# Substitutions in a minibinder for a Haloferacaceae thioesterase

The target was a thioesterase from Haloferacaceae.

Target sequence: MSFVTEVEVRFRDHDSFGHVNNAVYATYCEQARVGYFEKVMGVPLSDPHIVVAHLELDYRAPIEGVGTAEVKVEAGEIGGKSFPLYYEISYEGEVVATGETVQVAMDEAGRPTRVPDSWREAIAAHP

Starting binder sequence: GKMTLIDRFPGSTPLARVLSVARVLMAENARPGVRVPANIVVEGDVITLTLVFRDEEDEEEEAAN

Structure prediction before any mutation:
């Protein structure tokens, strides 16, 4: 079961081209990612032990209104020190973008470290 | 550390729109004194924008190599 959350699409997200500037889609992914950390992984918002090292977005369609978008988040295969999250952004029932981020686990000194077993177990328990 | 952003647009997307997205991403992620290498590749039905953001410390380490 994938994690799904809703994000607000605001008028201020739009640019002079008449639709949401595609750079804002990364912010929608960030909001969903924070939710995944907190609700699936049990990692609080203020925890400095995760750094995003990579973000990919594939823009499929513009968002031309305001209201609510849905962001679906799924984890992929967990690496040694990193794990991927995959995103699907939908607006009014249509997929407008897909994406991927790679998160790196960090130790107390701010260096990459092995993904904790507790995170691996939490992610595995939430297919 | 380093963060890489890869944004893919339909090939029919006007380049002015791709550049507008690039400017916003650079402005939101830029740090003082940090260069952001950027690349735009147009291949068939896809335009790919690649931006690389690096910490000032990481740049110093690379220069020292």
């Amino acid at each position: 079961m994938s994690f799904v959350t809703e994000v607000e699409v605001r008028f201020r997200d739009h640019d002079s081209f008449g639709h949401v500037n595609n750079a804002v889609y990364a912010t929608y992914c960030e909001q969903a990612r924070v939710g995944y950390f907190e609700k699936v992984m049990g990692v609080p918002l203020s925890d400095p032990h995760i750094v995003v090292a990579h973000l990919e977005l594939d823009y499929r369609a513009p968002i031309e209104g305001v209201g609510t978008a849905e962001v679906k988040v799924e984890a992929g295969e967990i690496g040694g020190k990193s794990f991927p999250l995959y995103y699907e952004i939908s607006y009014e029932g249509e997929v407008v973008a897909t994406g991927e981020t790679v998160q790196v686990a960090m130790d107390e000194a701010g260096r990459p470290t092995r993904v904790p077993d507790s995170w691996r177990e939490a992610i595995a328990a939430h297919p | 550390g380093k963060m890489t952003l890869i944004d893919r647009f339909p090939g029919s997307t006007p380049l002015a729109r791709v550049l507008s997205v690039a400017r916003v991403l650079m402005a939101e992620n830029a740090r003082p004194g940090v260069r952001v290498p950027a690349n735009i590749v147009v291949e068939g039905d896809v335009i790919t924008l690649t931006l690389v953001f690096r910490d000032e410390e990481d740049e110093e380490e690379e220069a020292a190599n």

Every structure and binding outcome described here was predicted by computation rather than measured.

## The binder's first strand and helix

Consider Thr4Tyr, in the binder's first strand. Thr4 formed backbone hydrogen bonds with the target's Ala53 and Leu55. Relative to the starting design, predicted affinity was sharply lowered, and the mutant could not be placed reliably on the target. Tyrosine has the same backbone groups, so its bulky ring may have hindered the pairing of the strands.

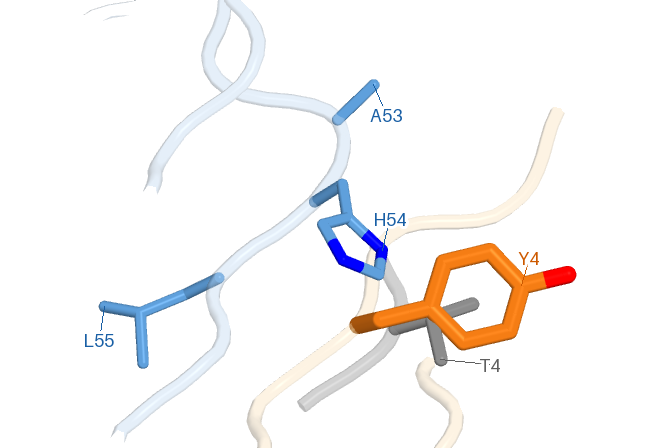
Thr4Tyr overlaid on the earlier pose near target Ala53, His54 and Leu55, with the old side chain gray, the new one orange and target residues blue. In every panel, a dashed line is a polar contact in that particular model; the text counts only contacts that most of the models share.

Val21Ala shortened a side chain in the binder's helix that rested against target Asn22 and Ala23. Versus the starting design, this mutant was predicted to bind better, and it became the best design so far. Ala21 only grazed target Asn21, Asn22 and Ala23, but binder Ala16 gained contact with target Phe17. The smaller side chain may have let the helix settle more snugly.

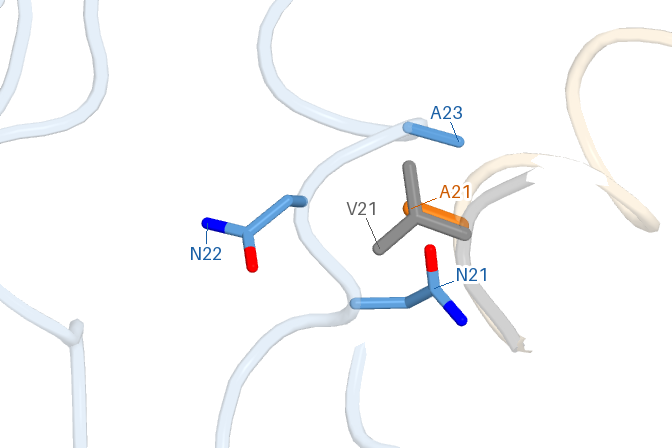
Val21Ala beside target Asn21, Asn22 and Ala23.

Glu28Lys reversed the charge of a binder helix residue that had no consistent contact with the target. Per the model, it probably lowered affinity greatly, and no dependable pose emerged. The contacts did not explain this, though an effect on the binder's own fold or charge balance was possible.

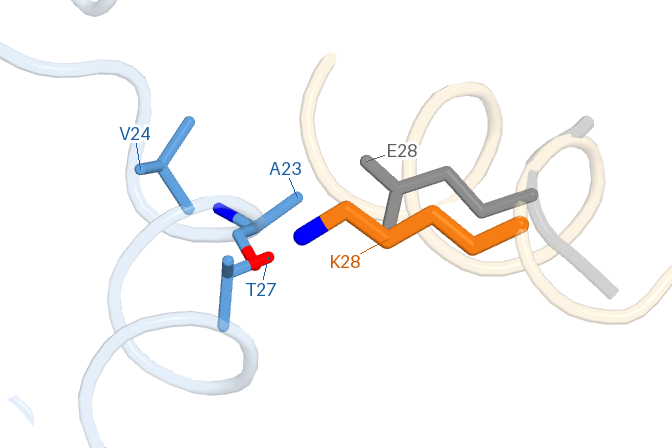
Glu28Lys overlaid on the earlier pose near target Ala23, Val24 and Thr27.

Consider Ser20Glu. The binder's Ser20 hydrogen-bonded to target Asp15 and Asn21. Relative to the best design so far, modelled affinity was lowered. Glu20 reached target Phe17, but it lost those bonds and brought a negative charge close to Asp15. Repulsion probably added to the cost of losing serine's hydroxyl.

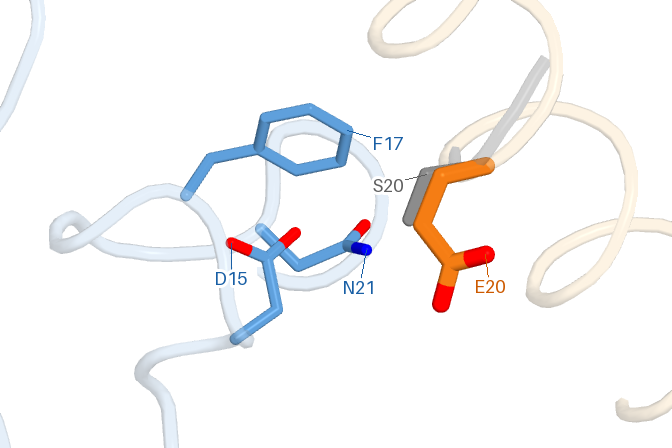
Ser20Glu with target Asp15, Phe17 and Asn21.

## Along the paired strands

Thr4Phe returned to the binder threonine whose backbone paired with target Ala53 and Leu55. Versus the best design so far, the mutant was predicted to bind far worse, and its position on the target was uncertain. Phenylalanine lacks tyrosine's hydroxyl, which pointed to the ring as their shared problem.

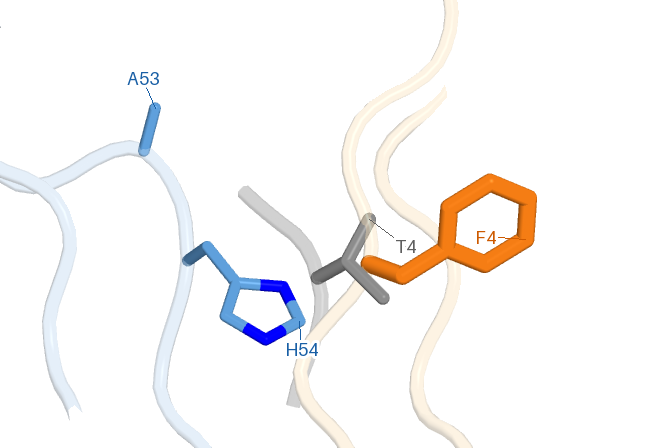
Thr4Phe overlaid on the earlier pose near target Ala53 and His54.

Thr4Asn put an amide side chain at the same backbone-paired position. Per the model, it probably did not alter affinity, and Thr4 was retained. Asn4 preserved the backbone bonds to target Ala53 and Leu55. The site seemed to accept a compact polar residue, without needing threonine in particular.

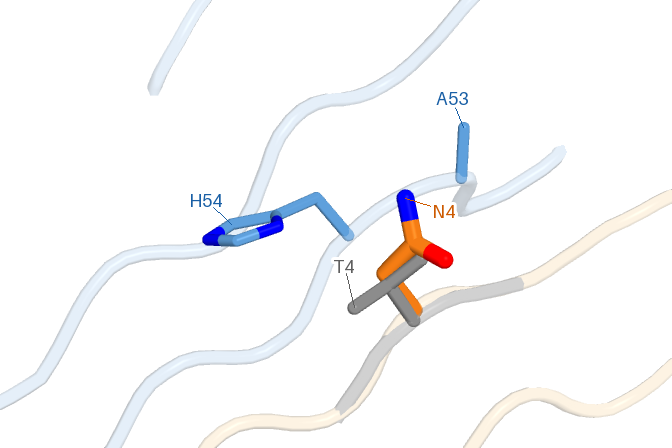
Thr4Asn beside target Ala53 and His54.

Consider Ile6Trp. The binder's Ile6 lay against target His54 and Glu56, while its backbone bonded to Leu55 and Leu57. Relative to the best design so far, predicted affinity fell steeply, and the model found no convincing arrangement for the complex. Alternate residues of a strand point the same way, so tryptophan may have crowded the same face as the rings at position 4.

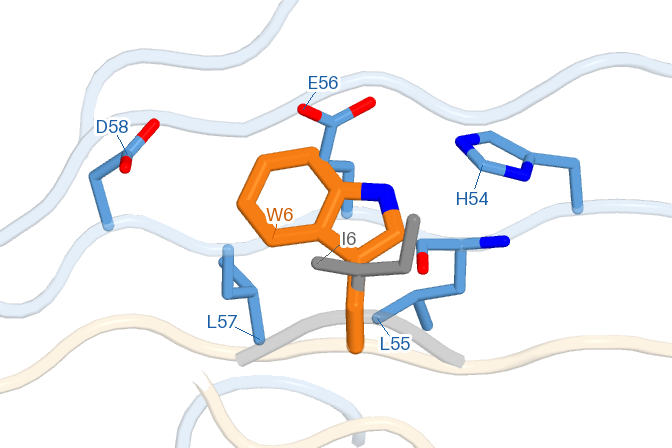
Ile6Trp overlaid on the earlier pose near target His54 through Asp58.

Arg8Tyr replaced a binder arginine that formed salt bridges with target Glu56 and Asp58 and backbone bonds with Leu57 and Tyr59. Versus the best design so far, it was predicted to bind far worse, with no reliable pose. A neutral ring cannot pair with those acidic side chains as arginine did, which probably contributed to the loss.

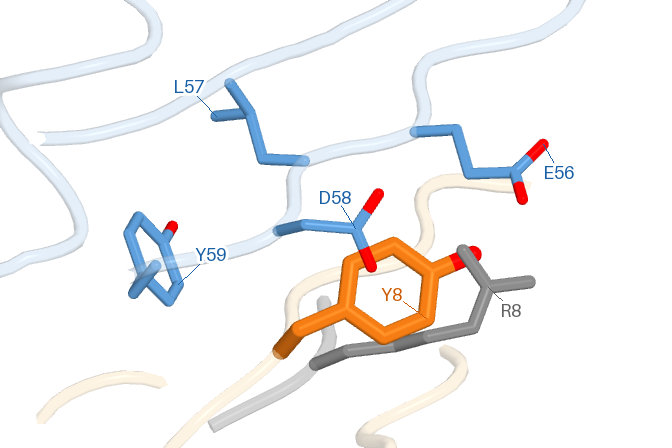
Arg8Tyr overlaid on the earlier pose near target Glu56, Leu57, Asp58 and Tyr59.

Asp7Leu changed a binder residue that leaned on target Tyr59 and hydrogen-bonded to it. Per the model, the substitution probably boosted affinity, and it was carried forward alongside Ala21. Leu7 gave up the hydrogen bond but nestled against both Leu57 and Tyr59 of the target. Covering these largely nonpolar side chains was apparently worth more, especially as leucine avoids the cost of stripping water from a charge.

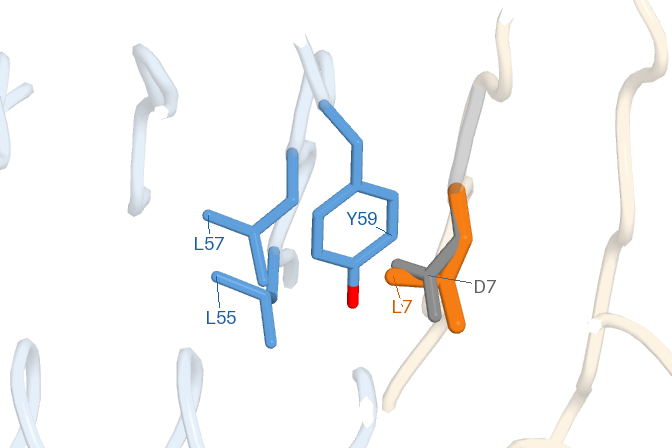
Asp7Leu with target Leu55, Leu57 and Tyr59.

## Helix position 25 and the strand's outer contacts

Consider Leu25Tyr, at a binder helix position that touched target Ala23. Relative to the best design so far, predicted affinity was neither raised nor lowered, so Leu25 stayed. Tyr25 extended to target Ala26 and Leu55 as well as Ala23, and binder Val24 met target Asn21. There was apparently room for a ring, but the wider contact brought no net benefit.

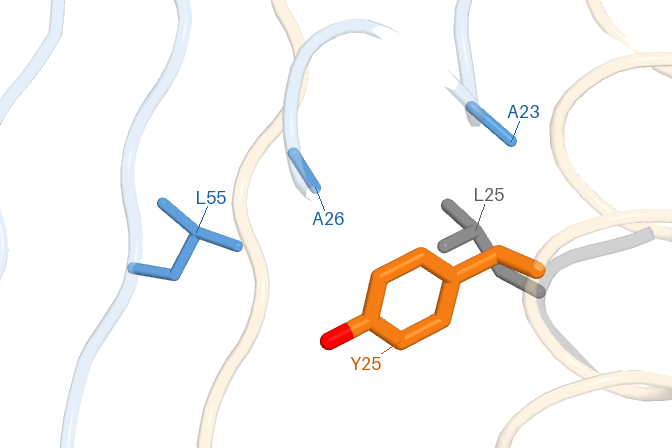
Leu25Tyr with target Ala23, Ala26 and Leu55.

Leu25Ala trimmed the same leucine, next to target Ala23, to a methyl group. Versus the best design so far, it was predicted to bind about equally well and was not adopted. Ala25 just brushed Ala23. Binder Arg8 and Val24 gained close contact with target Glu56 and Asn21, respectively, while binder Ala21 lost its contact with target Asn22. Leucine's bulk seemed dispensable, perhaps because small adjustments elsewhere compensated.

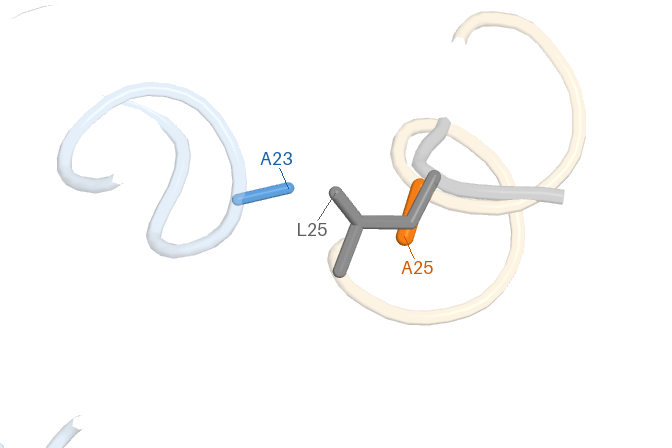
Leu25Ala beside target Ala23.

Ile6Lys placed a flexible, charged chain where the binder's isoleucine met target His54 and Glu56. Per the model, it probably left affinity unchanged, and Ile6 was kept. Lys6 maintained the backbone bonds to target Leu55 and Leu57, but lost the side-chain packing and formed no salt bridge with Glu56. Together with the tryptophan result, this suggested that leaving the strand pairing undisturbed mattered most here.

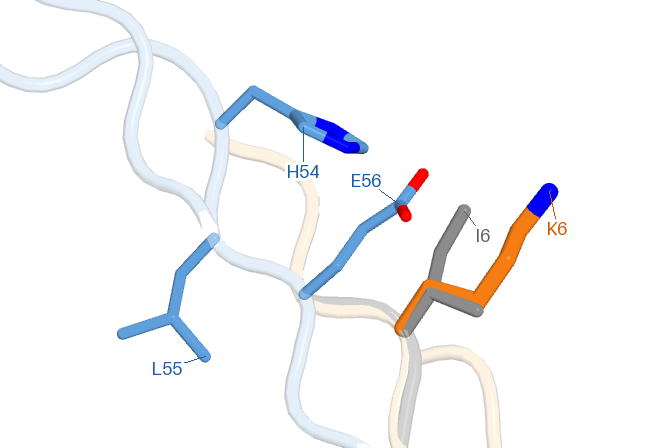
Ile6Lys with target His54, Leu55 and Glu56.

Consider Pro10Lys, farther along the binder's strand, where proline rested against target Tyr59. Relative to the best design so far, computed affinity was essentially level, and the proline remained. Lys10 instead lay along target Arg60 and hydrogen-bonded to its backbone. The new interaction may simply have offset the lost one.

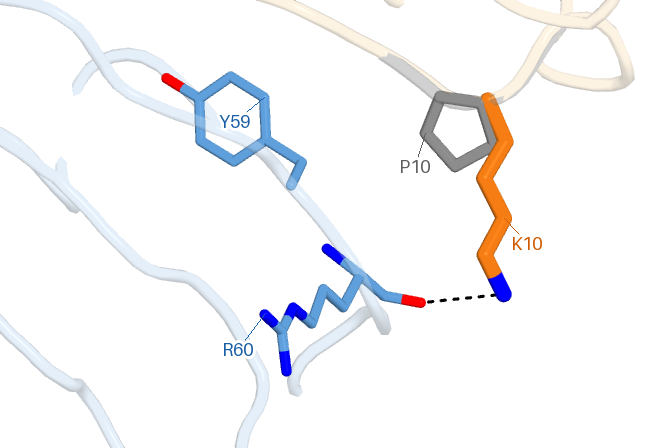
Pro10Lys beside target Tyr59 and Arg60.

Met3Val shortened the binder side chain that touched target Ala53. Versus the best design so far, the mutant was predicted to bind about as well, and Met3 stayed. Val3 made only glancing contact with target Val52 and Ala53, which suggested that close packing at this end of the strand contributed little.

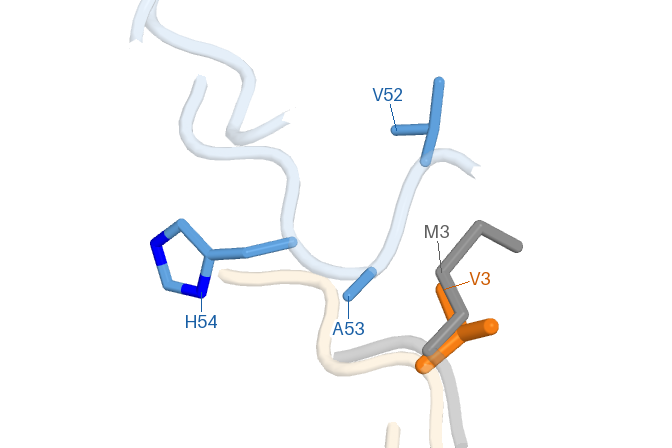
Met3Val with target Val52, Ala53 and His54.

Leu25His put an imidazole ring where the binder's leucine contacted target Ala23. Per the model, it probably lowered affinity, so it was set aside. His25 still touched Ala23, and the contacts offered no explanation. Size alone was an unlikely cause, since both tyrosine and alanine had been tolerated. Histidine's polar ring nitrogens may have suited this nonpolar spot poorly.

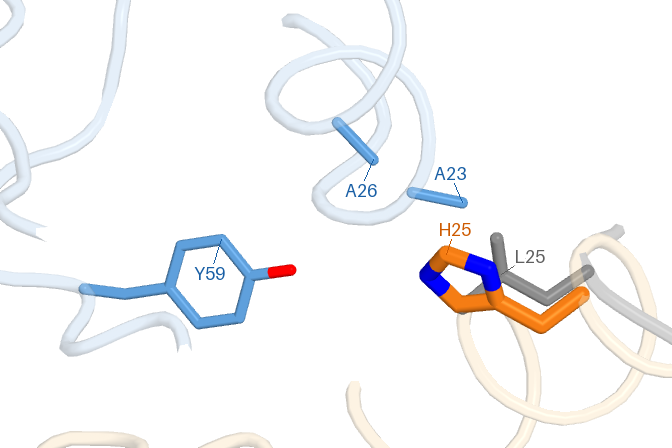
Leu25His with target Ala23, Ala26 and Tyr59.

## The two faces of the binder's strand

Consider Leu5Met. The binder's Leu5 sat against target Leu55. Relative to the best design so far, predicted affinity was raised, and Met5 was carried forward with Leu7 and Ala21. It kept the Leu55 contact, while binder Met3 gained one with target Val52. Methionine is nonpolar like leucine but unbranched and more flexible, which may have allowed a closer fit.

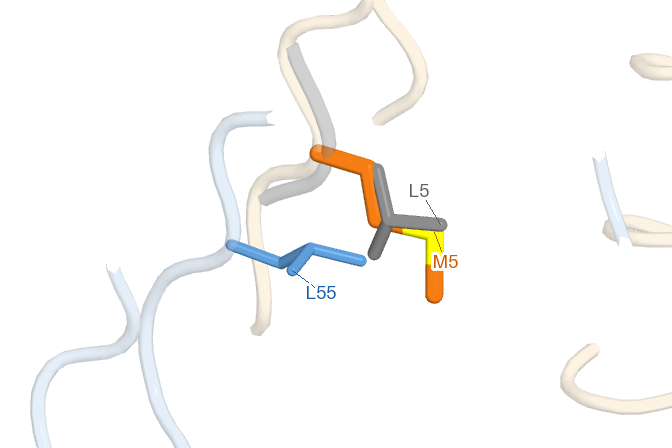
Leu5Met beside target Leu55.

Met5Asp exchanged that methionine, lying against target Leu55, for a short acidic residue. Versus the best design so far, it was predicted to bind far worse. Asp5 still touched Leu55, but binder Met3 lost its contact with target Val52. Holding a charge against a nonpolar side chain was probably costly, and aspartate also tends to be a poor strand former.

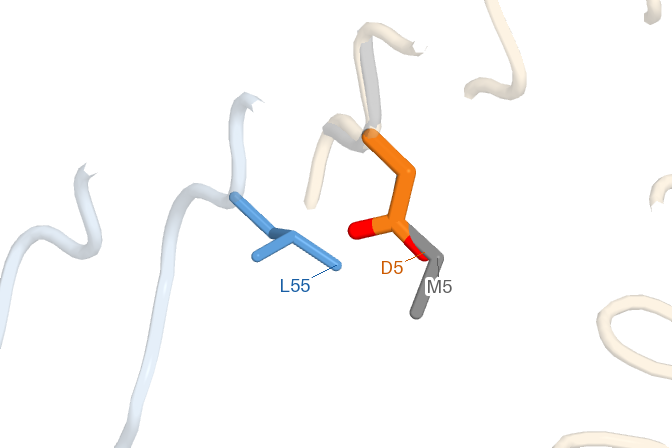
Met5Asp beside target Leu55.

Arg8Tyr was tried again, now with Met5 and Leu7 in place and the binder's Arg8 still salt-bridged to target Glu56 and Asp58. Per the model, it probably lowered affinity drastically, and again no trustworthy pose was found. The changes on the strand's nonpolar face apparently could not make up for losing the charge, adding the ring, or both.

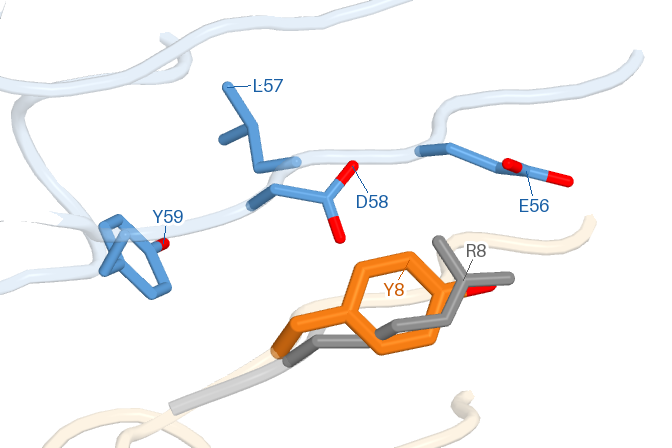
Arg8Tyr overlaid on the pose of the Met5 design near target Glu56, Leu57, Asp58 and Tyr59.

## The whole interface

The best design overall combined Leu5Met, Asp7Leu and Val21Ala. It was predicted to bind far better than the starting design, and its interface was modelled with confidence.

Final binder sequence: GKMTMILRFPGSTPLARVLSAARVLMAENARPGVRVPANIVVEGDVITLTLVFRDEEDEEEEAAN

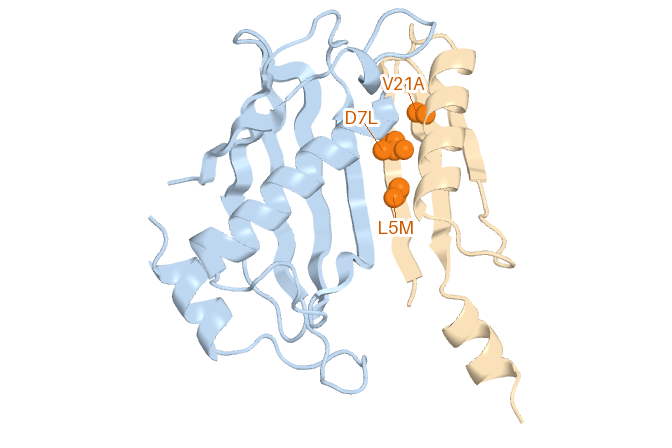
The final complex, with the target pale blue, the binder pale orange and the side chains that differ from the start as orange spheres.

The predictions favored a binder strand whose backbone at positions 4, 6 and 8 paired with target Ala53, Leu55, Leu57 and Tyr59. On that face, threonine or asparagine suited position 4, isoleucine or lysine suited position 6, and arginine at 8 complemented target Glu56 and Asp58. Every aromatic substitution tried at these positions was strongly disfavored. On the opposite face, nonpolar side chains were preferred over aspartate: methionine at 5 against target Leu55, and leucine at 7 against Leu57 and Tyr59. Binder positions 3 and 10 each tolerated the replacement tried.

In the binder's helix, the predictions favored a small alanine at 21 against target Asn22 and Ala23, and a hydrogen-bonding serine at 20 near target Asn21 and Asp15. Position 25 accepted leucine, alanine or tyrosine. The residues to avoid there were glutamate at 20, histidine at 25 and lysine at 28, even though the original Glu28 made no lasting contact with the target.